Designing a minibinder against a KaiC-like protein

A phenylalanine stood out on the helical site of the target, a KaiC-like domain-containing protein from unclassified Thermoplasmata. All structures and binding effects described here, however plausible, were computed rather than measured.

Target sequence: MNIISTGIERLDALLKGGIPQKSSMLVQGPPFIGKDLILDRYALSGLSKGEPAIFVITDKTVEEMVAELTKLDPKYPEYEKKGLVALVDTYSVNIGSKERRENTEYVDSPVNLNAISLAIGNAQKRFVDKYPNHRIVFRSISTLITYINAIAIFRFLQILCGRSKQAGATSMFTIESGMHSESDLQMIKHVMDGAIEFKEDGKTLKTLLRVQGVGEAVTRDWVEYKFGGNDLEIVGSFMERRIK

Starting binder sequence: SRRRRRRRRRLRRRIRRALRRLDEDSELARLLRTLLDMVENSDEIDDDFLDELFRELAEEFNFDIRNQ

Backbone model:
Amino acid sequence: MNIISTGIERLDALLKGGIPQKSSMLVQGPPFIGKDLILDRYALSGLSKGEPAIFVITDKTVEEMVAELTKLDPKYPEYEKKGLVALVDTYSVNIGSKERRENTEYVDSPVNLNAISLAIGNAQKRFVDKYPNHRIVFRSISTLITYINAIAIFRFLQILCGRSKQAGATSMFTIESGMHSESDLQMIKHVMDGAIEFKEDGKTLKTLLRVQGVGEAVTRDWVEYKFGGNDLEIVGSFMERRIK
Amino acid sequence: SRRRRRRRRRLRRRIRRALRRLDEDSELARLLRTLLDMVENSDEIDDDFLDELFRELAEEFNFDIRNQ
């Protein structure tokens, strides 16, 4: 079983090298806790190695997303020029924006699940004959849950994850904890192959993460982390958790 | 509760009965195995959702569950 690096050394250590190839990973946590940086770093790491990435964006314009990615990796425009980037913008049309970018497929709203599926499939058709692997980052499932019934979400995610695995994708999806019922969160976790969970301790205000359901790399205890600049740092000793 | 345990047991039986009638590799069988896992392993998921999901999946695939 091949292991895909997250592009974050300390997270890879917790994961015993990274995430399993062709897996679908849920990244869950409260708003503004830095979980989106995980997805950005993951996609950029693949791009820097010549692997394509598909970005599905539900809550900001593609221009905002590109600015964020370029701040994290100034070489990002080169990745677009090489044809390695596919962007699925589900937000700009909905808010009436008329600005359009190359390499971007525009979906009229984040709740148009069929159009999102088609856009991802179109991007995968560009990659599948030339690239054995690609990465998908989906920001955010929470937008879907807000407006779409849970049964439709279950079917969409189950089919998307299955088709993407067959196309050679290794994927990360964000969800906002604290905004959705525990029933919905558990249903989504059953669709996924594993989870990276973030929380803030309400009393100490420490920021904690936990990894669950990732091959042999399982942590059951919460570990403290911080974002230093644009990087994730695991706080404590260098060997805070022994990973077999 | 006793009522919830009976409801879950009944649904599990219906799903397993459906799975025995399906090709192991069929799309419906894959979906029902995920549903079965939810029924067996997650008390946090609403029972109404689980029952409705079973019915809607069967309807989508034209699978007869009337004798369940």

The 68-residue binder surrounded that phenylalanine, target F154, with L31, T34 and M38 from its second helix and L53 from its third. The loop between these helices lay along target E182, S183, Q186, M187 and H190. Each variant was made from the parent sequence, meaning the best design up to that point. Edits always refer to binder residues.

Variant 1. What was modeled here was S42L with L53I, and it appeared to impair binding severely. In the parent, loop residue S42 had rested against target H190, and L53 against target I151 and F154. The variant had no reliable placement on the target, so neither the loss of a small polar side chain nor the new branching in the helix could be singled out.

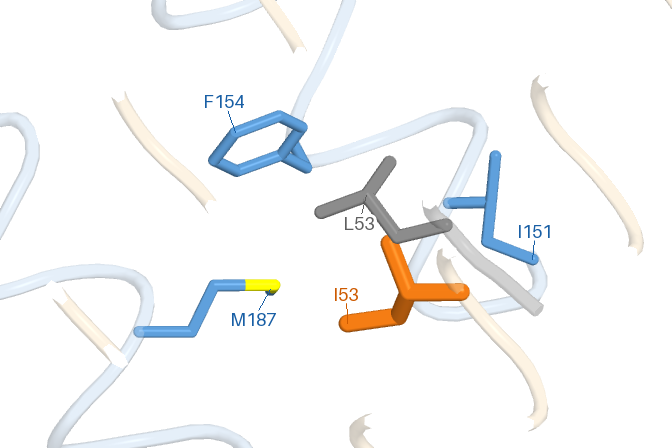
L53I beside target I151, F154 and M187, with the old side chain gray, the new one orange and target residues blue. Each close-up shows one of several predicted models, with close polar atoms joined by dashes; the text goes by what most predictions agree on, which may be fewer bonds.

Variant 2. Due to D37N and E56Y, the predicted interaction was badly undermined. D37 in the second helix had hydrogen-bonded to target H190, and E56 in the third had touched target I151. Both edits removed a negative charge and one added a bulky ring, but no dependable complex emerged to show which mattered.

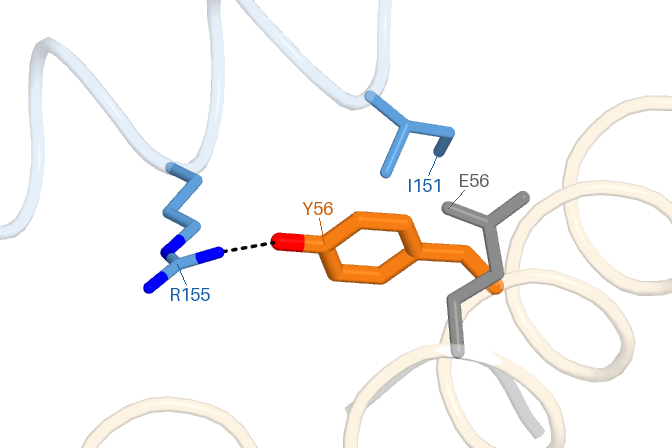
E56Y beside target I151 and R155.

Variant 3. Predicted binding for the I45E and E52G variant seemed far weaker than for the parent sequence. I45 had lain across target S183, Q186 and M187, and E52 against target I151. The new contacts could not be established. Placing a charge beside a methionine and putting glycine in a helix were both plausible costs.

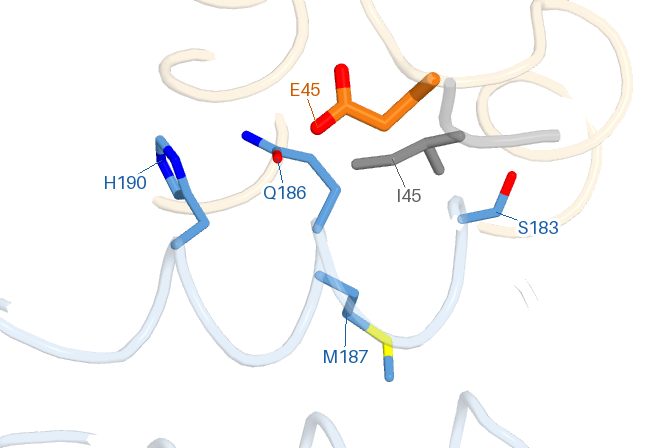
I45E beside target S183, Q186, M187 and H190.

Variant 4. With E52M and E56Y, the binder was expected to hold the target much less avidly. Both third-helix glutamates had bordered target I151, yet more hydrophobic replacements yielded no trustworthy complex. E56Y had now appeared in two heavy losses, which made it suspect, although it was never tried alone.

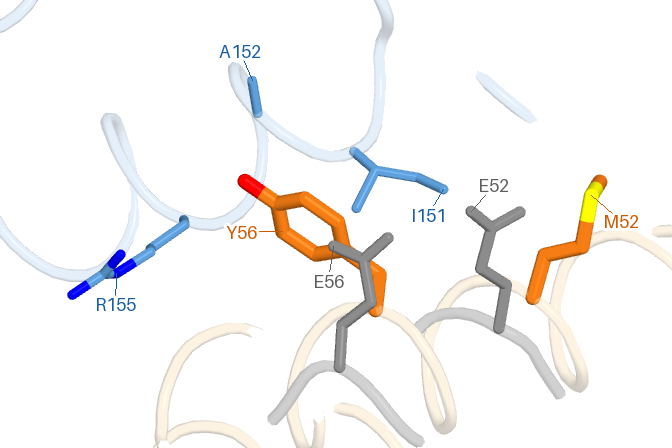
E56Y and E52M beside target I151, A152 and R155.

Variant 5. L53I was modeled on its own, and it appeared to leave binding essentially unaffected. Isoleucine kept the leucine's contacts with target I151 and F154, while binder F49 gained target S183 and binder I45 lost target M187. The loss in variant 1 therefore probably came from S42L or from the combination. The parent sequence was kept.

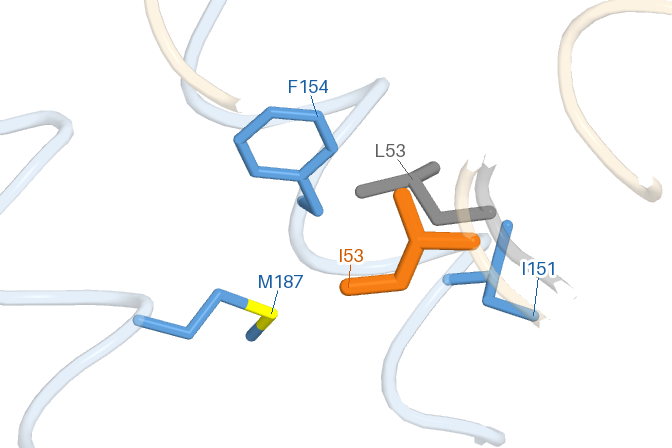
L53I beside target I151, F154 and M187.

Variant 6. Due to E44K and L53M, the modeled interaction was reinforced. In the loop, E44 had sat close to the like charge of target E182, and lysine removed that pairing while still touching E182 and Q186. The longer, flexible M53 retained target I151 and F154 and also reached M187. Nearby, binder F49 gained target S183 and D184, and binder L57 gained I151, while I45 lost M187 and E52 lost I151. Charge relief and fuller hydrophobic contact could each have helped. This variant became the parent sequence.

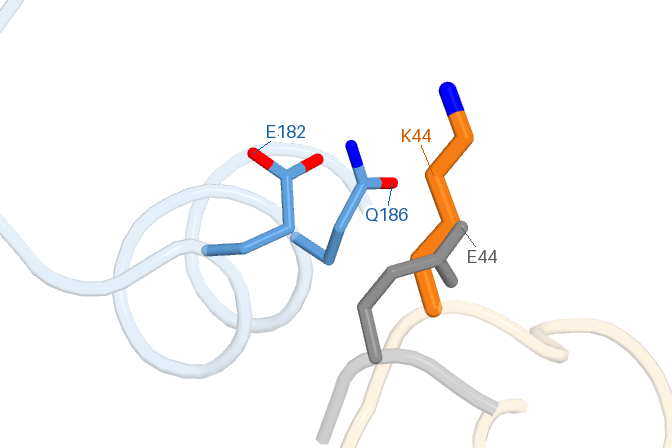
E44K beside target E182 and Q186.

Variant 7. Computed binding strength for the S42N variant seemed higher than for the parent sequence. Serine had simply leaned on target H190, whereas asparagine formed a hydrogen bond with target Q186. That bond presumably outweighed the contacts lost between binder E27 and target I159 and between binder K44 and target E182. A preference for a polar partner here would also fit the result with leucine in variant 1. S42N was carried forward.

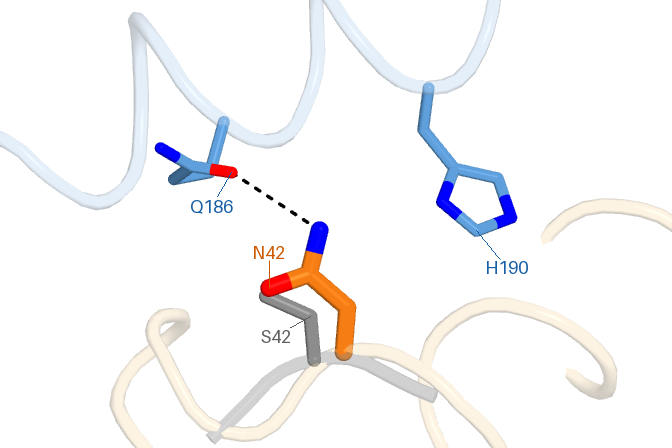
S42N beside target Q186 and H190.

Variant 8. With F49L, the binder was predicted to bind less avidly. The ring of F49, in the third helix, had spanned target A150, S183, D184 and M187, but leucine touched only I151. Binder E27 also lost its salt bridge to target R155, and binder I45 lost S183. New contacts from binder D37, E52 and L57 did not make up for this, suggesting that the smaller side chain left this patch underfilled.

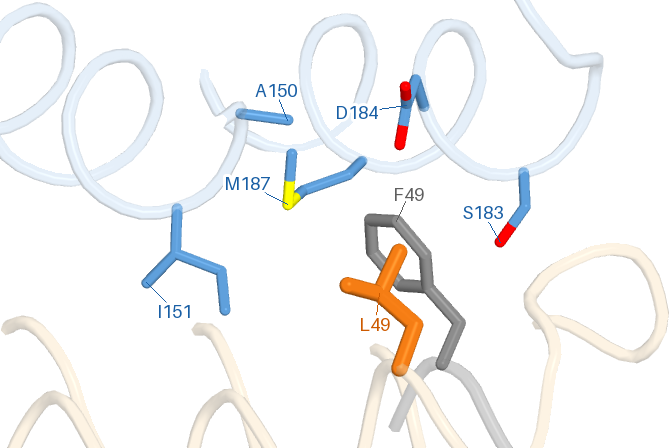
F49L beside target A150, I151, S183, D184 and M187.

Variant 9. The pair T34Q and M53I appeared to impair modeled binding sharply. T34, in the second helix, had fitted against target F154 and hydrogen-bonded to Q158, while M53 had covered target I151, F154 and M187. No credible arrangement was found for the variant. Isoleucine at 53 had been tolerated in an earlier parent, so crowding by glutamine was a possible cause, though an unproven one.

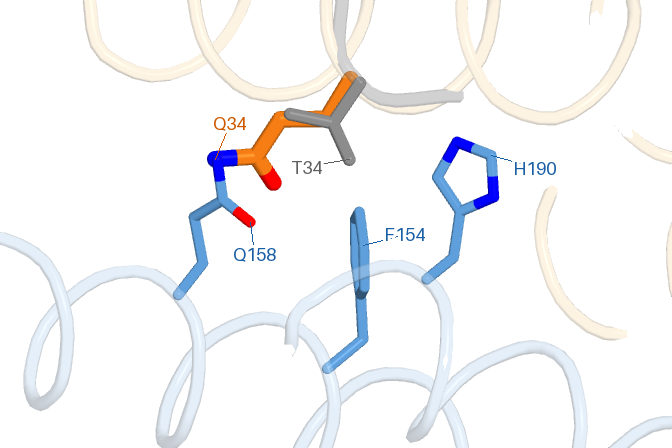
T34Q beside target F154, Q158 and H190, with the variant laid onto the earlier design's position.

Variant 10. Due to E27Q and I45Y, the computed interaction was greatly weakened. E27, in the second helix, had formed a salt bridge with target R155, and I45 had touched target S183 and Q186. Glutamine removed the charge, and tyrosine may have been too large for the loop's space. With the binder's position left uncertain, the two effects could not be separated.

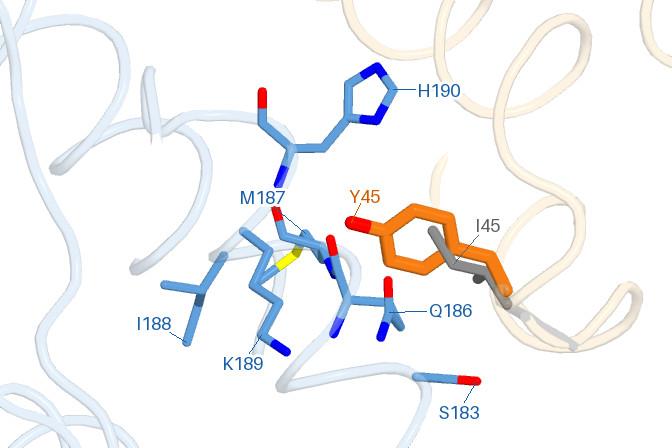
I45Y beside target S183, Q186, M187, I188, K189 and H190, with the variant laid onto the earlier design's position.

Variant 11. Predicted binding for the D37S and F49Y variant seemed stronger than for the parent sequence. S37 preserved the hydrogen bond to target H190 and also settled against that residue. Y49 gave up target A150 but stayed on S183, D184 and M187, adding a hydrogen bond to D184. A ring bearing a hydroxyl looked well suited to a patch containing both methionine and aspartate, though the gain belonged to the pair. Both edits entered the parent sequence.

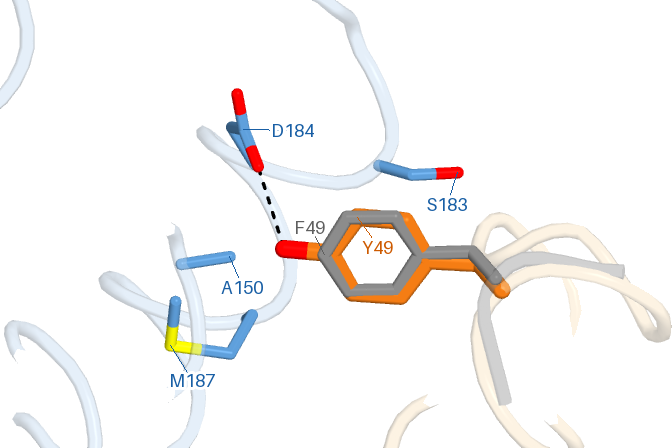
F49Y beside target A150, S183, D184 and M187.

Variant 12. With L35F and Y49W, the binder was expected to grip the target less tightly. L35, in the second helix, had only grazed target F154, and phenylalanine made fuller contact. W49 still hydrogen-bonded to target D184 and touched S183 and M187, but it traded close contact with D184 for A150. Binder M53 shifted from target M187 to A150 as well. The added bulk may have disturbed the fit, though neither edit was isolated.

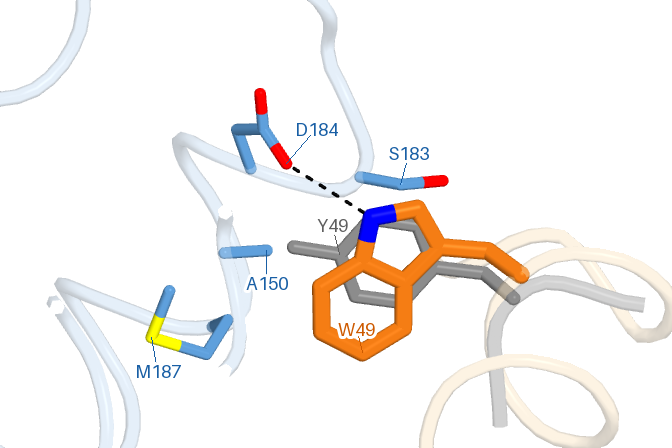
Y49W beside target A150, S183, D184 and M187.

Variant 13. Modeled together, L31F and D46E appeared to leave binding about where it was. F31 kept the leucine's contacts with target F154, R155 and Q158 and added I159. In the loop, E46 retained the hydrogen bond to target S183, as expected for a bond made through the backbone. Around target R155, binder L57 gained contact, but F61 lost its own and the E27 salt bridge disappeared, perhaps offsetting the larger ring. Neither edit was kept.

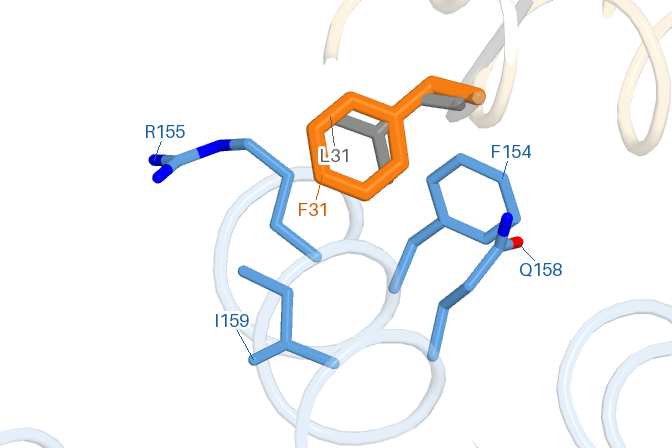
L31F beside target F154, R155, Q158 and I159.

Variant 14. Under L31F and D43P, the predicted interaction was largely undisturbed. Loop position 43 had no consistent contact with the target as either aspartate or proline. F31 again reached target I159, and the same exchanges recurred around R155, which pointed to L31F as their source. The parent sequence stayed in place.

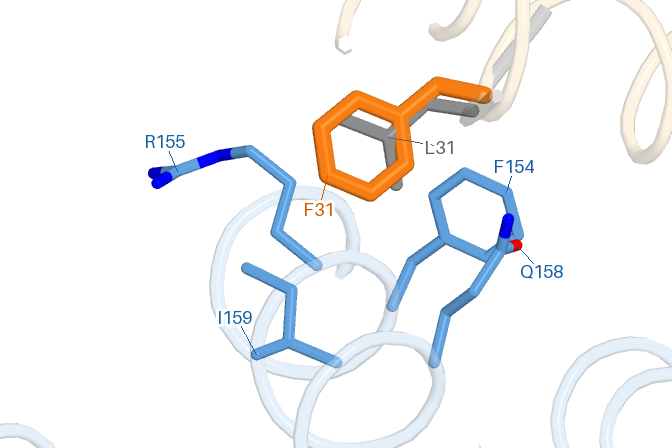
L31F beside target F154, R155, Q158 and I159.

Variant 15. Computed binding for the E27R variant seemed far weaker than for the parent sequence. E27 had paired with target R155 and touched I159, and with arginine the binder found no convincing placement. The L31F variants had lost that salt bridge without an overall penalty, so bringing a positive charge up to R155 was the likelier problem.

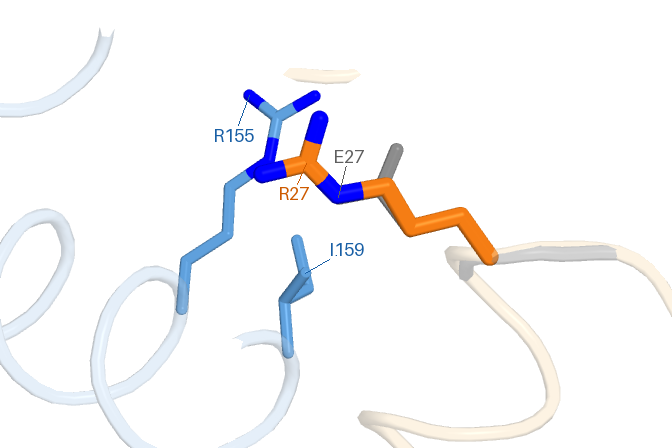
E27R beside target R155 and I159, with the variant laid onto the earlier design's position.

The best design overall was variant 11, which carried D37S, S42N, E44K, F49Y and L53M. It had a confidently modeled interface and was predicted to bind far better than the starting binder.

Final binder sequence: SRRRRRRRRRLRRRIRRALRRLDEDSELARLLRTLLSMVENNDKIDDDYLDEMFRELAEEFNFDIRNQ

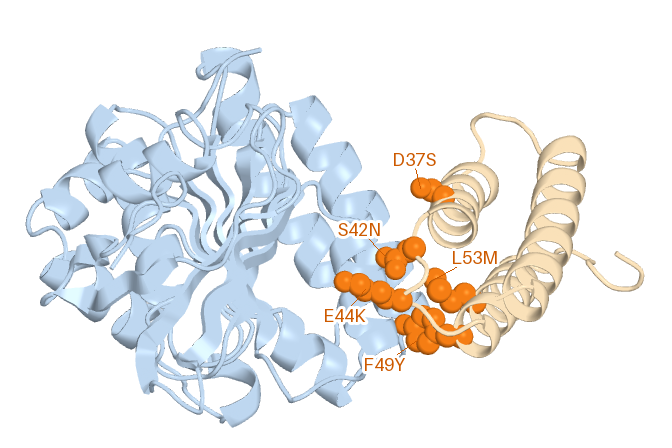
The final complex, with the target pale blue, the binder pale orange and side chains that differ from the start as orange spheres.

The predictions favored a hydrophobic center with well-matched polar edges. Binder L31, M38, M53 and L57, together with the compact T34, covered target F154 and its neighbors. Position 49 needed an aromatic ring over target M187, and the best design used tyrosine to hydrogen-bond with D184. At the edges, they favored hydrogen bonds from binder T34 to target Q158, S37 to H190, N42 to Q186 and the backbone of 46 to S183. Binder E27 and E60 complemented target R155, while lysine at 44 avoided placing an acid beside target E182.

The clearest things to avoid were arginine at 27 and leucine at 49. Leucine at 42, glutamine at 34, replacements for I45 and tyrosine at 56 also warranted caution, although they were seen only in paired edits. Larger rings at 31, or at 35 and 49 together, brought no predicted gain.